Mutations in a nanobody directed at a Clostridium PqqD family protein

A tyrosine on a strand of the target, a PqqD family protein from Clostridium, marks the site considered here. Around it lie acidic and nonpolar strand residues and a helical surface that mixes hydrophobic side chains with lysines. All structures and binding effects described here are computed, not measured.

Target sequence: MDIKLNTKVLKNCNTYVSEINEDKAIMNLEKGEYFALNSIGSRIWDALDETSIPSEIINILIKEYDINEEKCTDSVLKFLNKLYEIGLLNIA

Starting nanobody (VHH): QVQLQESGGGLVQAGGSLRLSCAASGSTSSINYMGWYRQAPGKEREFVAGIFSIGITNYADSVKGRFTISRDNAKNTVYLQMNSLKPEDTAVYYCAVNESFIPLPISDRNIEYNYWGQGTQVTVSS

Co-folded model of the target and the binder:
Amino acid sequence: MDIKLNTKVLKNCNTYVSEINEDKAIMNLEKGEYFALNSIGSRIWDALDETSIPSEIINILIKEYDINEEKCTDSVLKFLNKLYEIGLLNIA
Amino acid sequence: QVQLQESGGGLVQAGGSLRLSCAASGSTSSINYMGWYRQAPGKEREFVAGIFSIGITNYADSVKGRFTISRDNAKNTVYLQMNSLKPEDTAVYYCAVNESFIPLPISDRNIEYNYWGQGTQVTVSS
Repeated sequence: MDIKLNTKVLKNCNTYVSEINEDKAIMNLEKGEYFALNSIGSRIWDALDETSIPSEIINILIKEYDINEEKCTDSVLKFLNKLYEIGLLNIA
Repeated sequence: QVQLQESGGGLVQAGGSLRLSCAASGSTSSINYMGWYRQAPGKEREFVAGIFSIGITNYADSVKGRFTISRDNAKNTVYLQMNSLKPEDTAVYYCAVNESFIPLPISDRNIEYNYWGQGTQVTVSS
């Protein structure tokens, strides 16, 4: 995995976001493919406006959700690396 | 963990209607996609309909215009309204969910499912 706990990450500026309630569909405008996020994935996407550091995102989620820290860490890193793979996130 | 409970199956005359329900419980905030599959005797399980948490729907060609999938996010329940039923619709209907944080391509019908219901029998008599 290219993204680790202290890897600075930033949203790709070339995206389009559509949302209903807490859920989002996000498109990489260069590739034209939509991706659906669930409510927790959508919260991580919004947290990227608050911080660029994955460990800080994990701390936010632990405060807001009843989730085990080890599971949250694994899930957040997998999510961010997937966003990087599909072109929605850049390593800064 | 997600648990799925299906209901609403039964015997119905051709041309009739049934409404299937599938209630999800447990760790439901991670559910992204919910779907219905069916398996007739001697046949492979086939996709029927699916719905993303954002409300975008997919249908198999064989059910378009007759079946409607919907979702109540507050109850974590998906419904399948089956109208104009035909004997060919006779099958065990299974509810399935994709529960993960990972982004799902909306156009991809090859979504992985990690939880399945036990199935509910639908029998359409002529």

Numbering runs sequentially along each chain and follows no antibody scheme. Every mutation is in the binder, and each step is made on and compared with the working design, the best so far. The starting nanobody cannot be placed on the target with confidence.

The first step, I54→W/F101→Y, should bind the target less tightly than the starting design. It enlarges a CDR2 side chain and adds a hydroxyl to a CDR3 ring. Neither design has a reliable pose, so contacts cannot explain the result, and the pair is dropped.

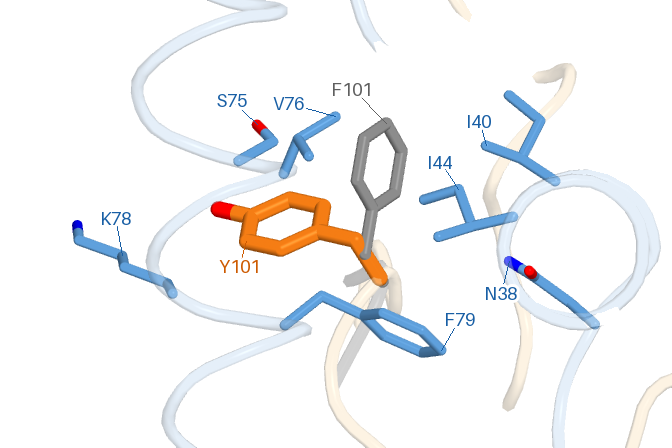
F101→Y with target residues including N38, I40 and F79; the old side chain is gray, the new one orange and the target's residues blue. In every panel, a dashed line is a polar contact in that particular model; some don't hold up in repeat predictions, and the text doesn't count them.

Introduced into CDR3, P103→V is a predicted setback for binding. Valine frees a backbone that proline constrains, but with the placement still uncertain, any link to the outcome is conjecture. Proline stays.

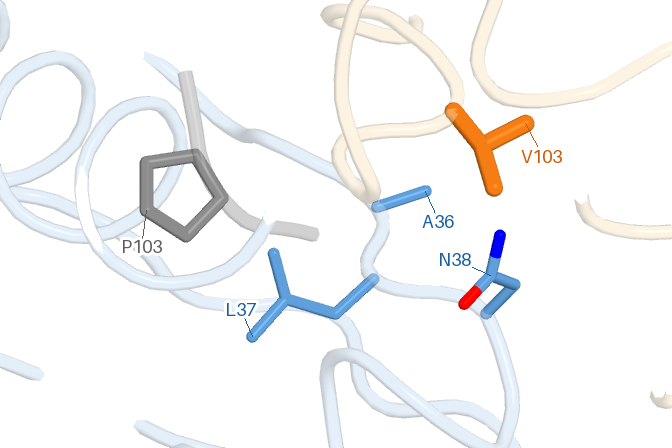
P103→V with target A36, L37 and N38, the old binder laid onto the new pose.

S53→E/F101→Y gives a worse binder in the prediction. It adds negative charge to CDR2 alongside the CDR3 tyrosine. No dependable pose emerges, the two effects cannot be separated, and neither mutation is kept.

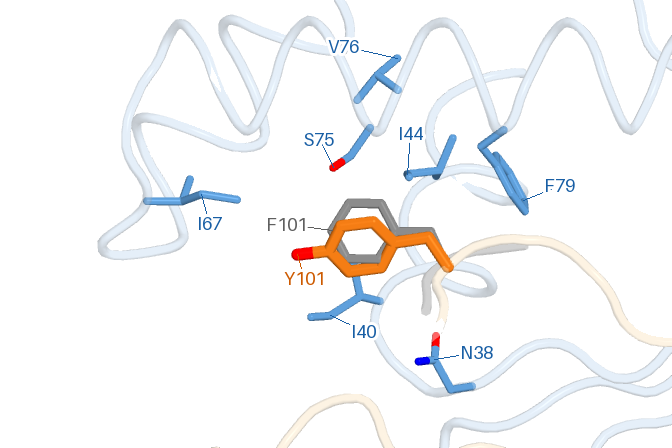
F101→Y with target residues including I40, S75 and F79.

The F101→T/P103→W variant is expected to bind less tightly than the working design. It moves aromatic bulk along CDR3, but the binding mode remains unresolved and offers no explanation. The starting sequence is retained.

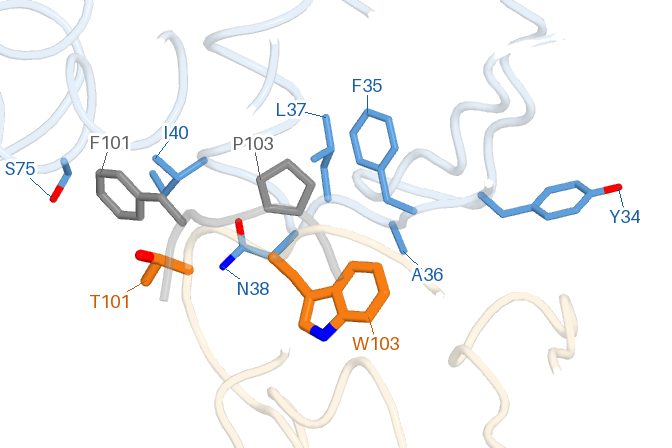
F101→T/P103→W with target residues including F35, L37 and I40.

Introduced together, I54→V/P105→R are a predicted improvement, and a confident pose appears. In CDR2, V54 rests against target D23 and K24. In CDR3, R105 lies against target E33 and F35 and forms a salt bridge with E33. Arginine plausibly suits this spot because its long side chain can cover an aromatic ring while its charge meets an acid. Neither mutation is tested alone, so they share the credit, and both enter the working design.

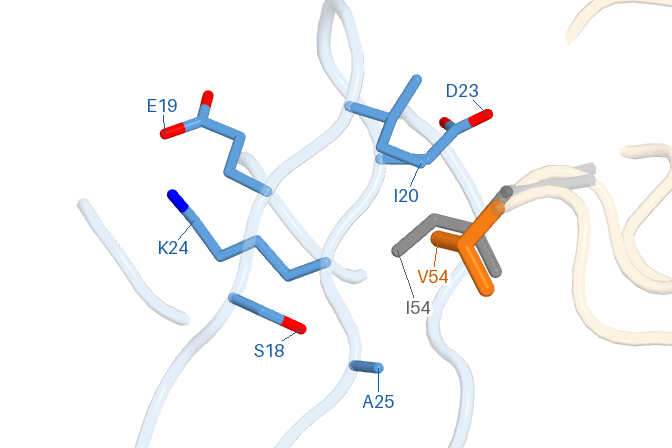
I54→V with target residues including D23, K24 and A25.

S29→F, in CDR1, gives a better predicted binder. The serine's backbone hydrogen-bonds to target S39, whereas the phenylalanine packs against target I40. Binder S30 now takes up hydrogen bonding to S39, while binder S100 loses its backbone bond to target N38. The gain probably reflects a nonpolar surface being covered while S39 keeps a polar partner. F29 is carried forward.

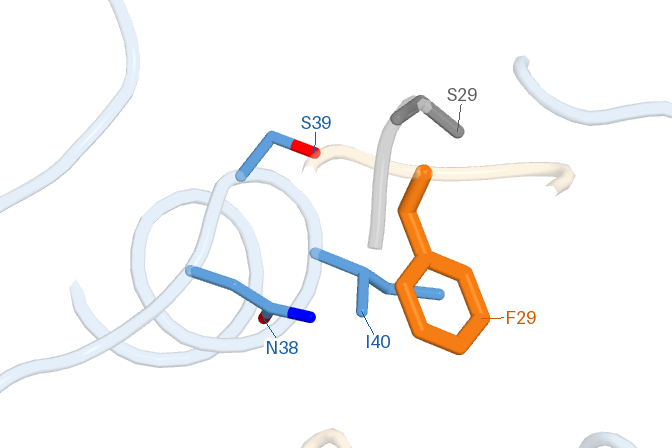
S29→F with target N38, S39 and I40.

The I106→E variant should bind far less tightly than the working design. In CDR3, I106 pairs its backbone with that of target Y34 and packs against Y34, F35 and A36. With glutamate, the pose is no longer reliable. A charge probably cannot replace the hydrophobic cover on this strand, and nearby target E33 may repel it. Isoleucine stays.

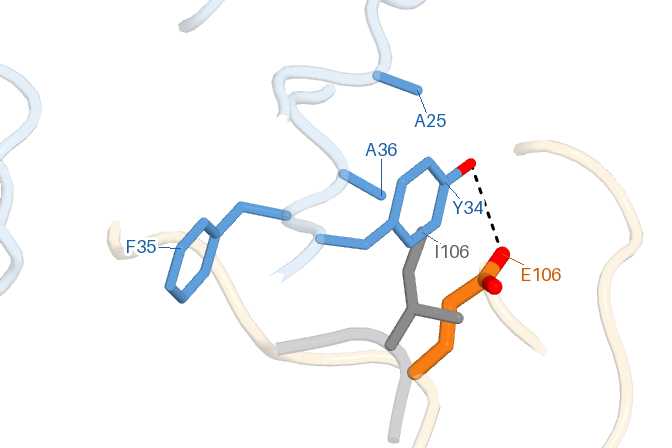
I106→E with target A25, Y34, F35 and A36.

Introduced into CDR3, I102→L is a predicted improvement for binding. Isoleucine touches target K82, while leucine lies against K78 and F79 in the same helix. The two are equal in size, so the benefit seems to come from shape, with leucine's more distant branch reaching the aromatic ring. L102 is adopted.

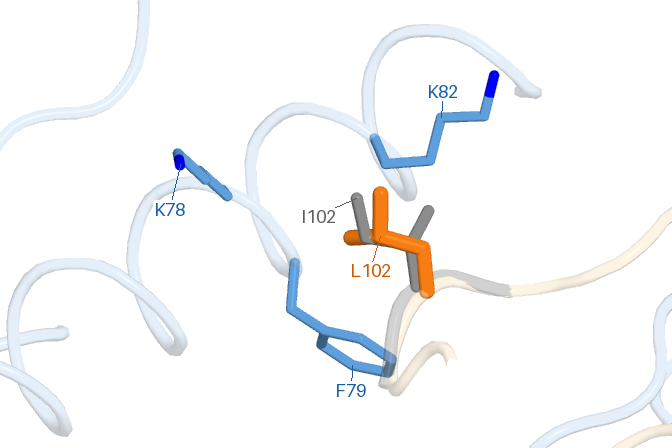
I102→L with target K78, F79 and K82.

F29→L/R105→K yields a worse binder in the model. Like the phenylalanine, L29 meets target I40 and Y65, and K105 preserves both the salt bridge to target E33 and the contact with F35. Elsewhere, binder F101 loses touch with target K78. These largely unchanged contacts explain little, although the broad, flat ends of phenylalanine and arginine may fit better. Both mutations are discarded.

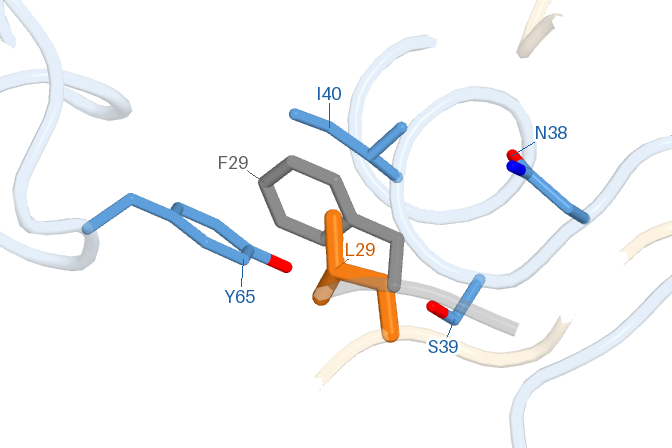
F29→L with target N38, S39, I40 and Y65.

The P103→V variant, now made on a design with a defined pose, should bind about as well as the working design. Proline sits among target F35, L37, F79, K82 and I86, and valine reaches all but I86. Binder F101 and L102 gain backbone hydrogen bonds to target N38, and L102 meets I40. In exchange, F101 leaves target S75 and K78, and binder S53 stops packing against target D23. Gains and losses appear to cancel, unlike in the starting background, so the effect depends on context. Proline is retained.

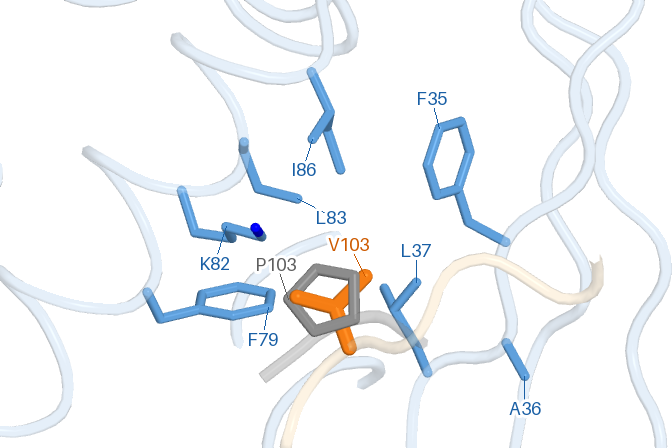
P103→V with target residues including F35, L37, F79 and I86.

Introduced into CDR3, F101→L/L104→V is an expected setback for binding. F101 spans target S75, K78 and F79, whereas leucine contacts I40 and S75, and binder L102 also loses F79. V104 keeps the leucine's backbone hydrogen bond to target A36. Poorer coverage of the helix is a plausible cause, but the valine may also contribute. The working design is unchanged.

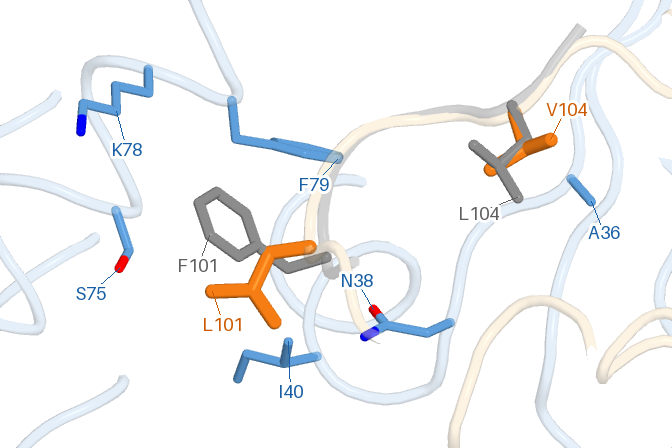
F101→L/L104→V with target residues including A36, I40, S75 and F79.

P103→D gives a far worse predicted binder, whose placement becomes uncertain. The proline's surroundings, including target F35, L37, F79 and I86, are mostly hydrophobic. Burying a carboxylate there is likely to be costly even with target K82 nearby, which fits the much milder effect of nonpolar valine. Aspartate is rejected.

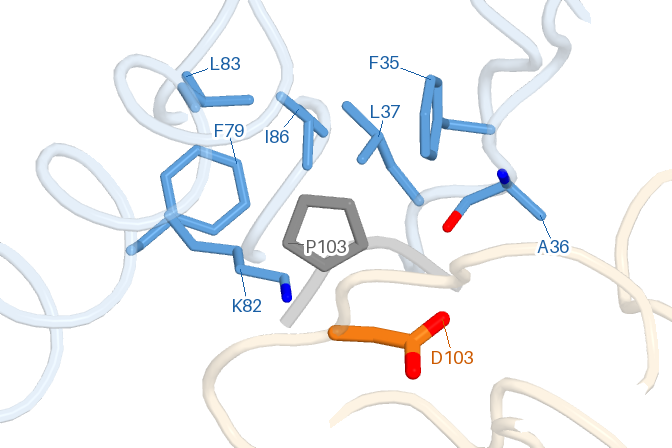
P103→D with target residues including F35, L37, F79 and K82, the variant laid onto the earlier design's pose.

The S53→T/E99→D variant should bind more tightly than the working design. In CDR2, serine packs against target D23 and hydrogen-bonds to it. Threonine keeps the packing but bonds to the backbone of target L37, while N73 of the binder framework gains a hydrogen bond to D23. In CDR3, residue 99 only grazes target N38 as either acid. The contact changes center on the threonine, but its share of the gain is not isolated. Both mutations are carried forward.

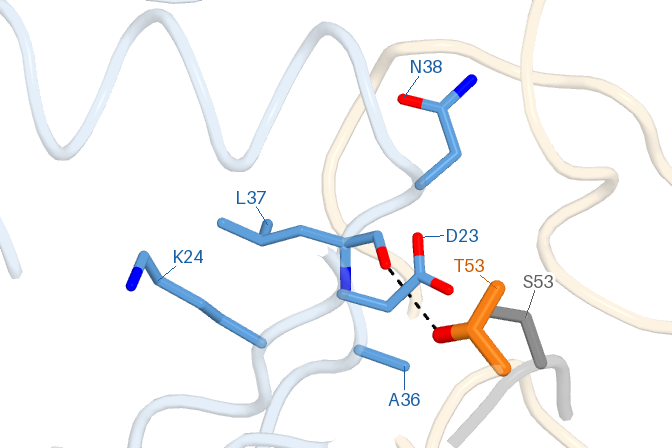
S53→T with target residues including D23, L37 and N38.

Introduced into this binder, T53→S/L104→G is a large predicted setback. Serine returns to hydrogen bonding with target D23, giving up the packing there and the bond to L37. G104 retains the backbone bond to target A36. Binder S30 loses hydrogen bonds to target D23 and S39, although binder F101 gains contact with target I40. The polar network appears to loosen, but this step cannot apportion the loss. Neither mutation is kept.

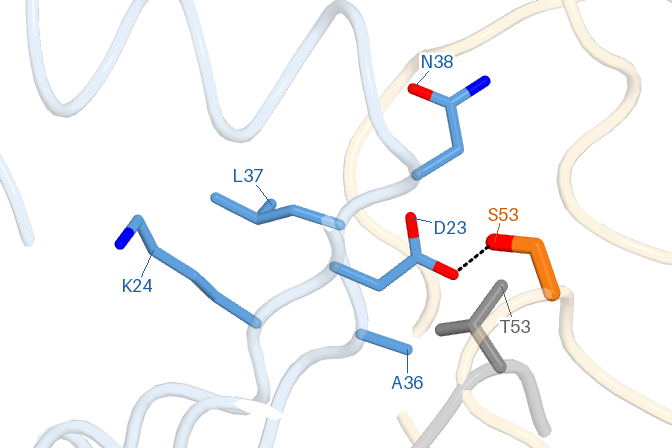
T53→S with target residues including D23, A36 and L37.

P103→V/L104→G makes a far worse binder in the prediction. V103 gives up the proline's hydrophobic contacts and takes over the backbone bond to target A36, leaving G104 only brushing Y34 and F35. This suggests that the loop has slipped along the strand. Binder N32, S100 and F101 gain contacts with target N38, but binder T53, I56 and N73 lose theirs with target L37, Y34 and D23, respectively. The pair is dropped.

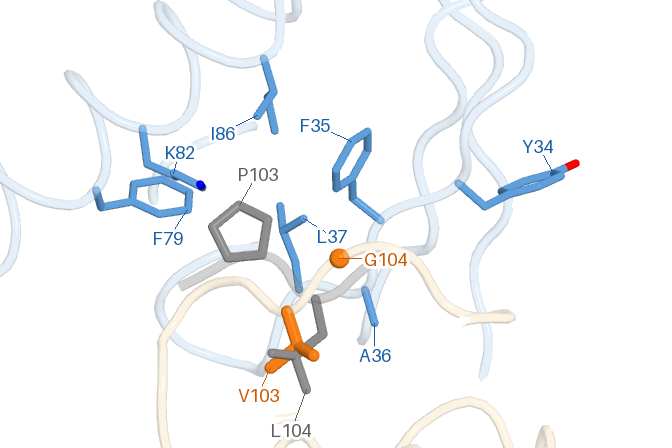
P103→V/L104→G with target residues including Y34, F35, A36 and F79.

The L104→G variant should bind far less tightly than the working design, so glycine alone could account for the large losses in both pairs containing it. Its backbone bond to target A36 survives, but binder S30 loses a hydrogen bond to target S39, and binder I56 and F101 lose packing against target Y34 and K78. Leucine's own contact is through the backbone, so its side chain presumably helps hold the loop in shape, which flexible glycine cannot do. Leucine stays.

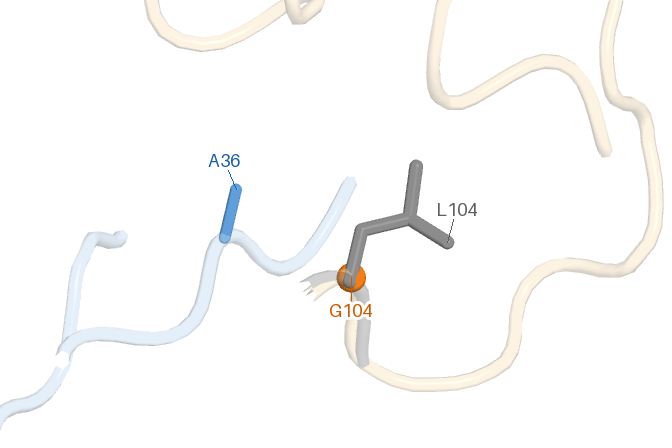
L104→G with target A36.

The best design overall carries S29→F/S53→T/I54→V/E99→D/I102→L/P105→R. It has a confidently modelled interface and is predicted to bind far better than the starting nanobody.

Final sequence: QVQLQESGGGLVQAGGSLRLSCAASGSTFSINYMGWYRQAPGKEREFVAGIFTVGITNYADSVKGRFTISRDNAKNTVYLQMNSLKPEDTAVYYCAVNDSFLPLRISDRNIEYNYWGQGTQVTVSS

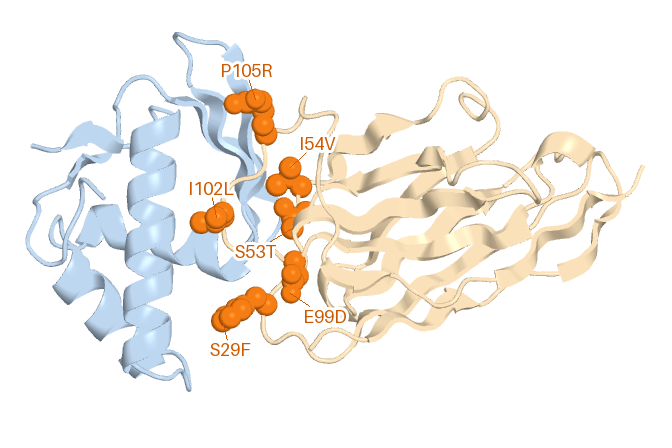
The final complex, with the target pale blue, the binder pale orange and side chains that differ from the start as orange spheres.

Against this target, the predictions favor a CDR3 that pairs with a strand while covering the adjacent helix. Binder L104 and I106 make backbone bonds to target A36 and Y34, and leucine at 104 and a hydrophobic side chain at 106 are preferred. Position 103 suits a compact nonpolar residue, proline or, in a settled pose, valine, between target F35, L37 and F79. Binder F101 and L102 cover target K78 and F79, and binder R105 complements target E33 and F35.

The other loops complete the modelled interface. It favors an aromatic residue at binder position 29 against target I40 and Y65, small hydroxyl side chains at 30 and 53 among target D23, L37 and S39, and valine at 54 beside target D23 to A25. Support for the choices at 53, 54, 101 and 105 comes only from paired mutations. The predictions argue most strongly against acidic residues at binder positions 103 and 106, and against glycine at 104.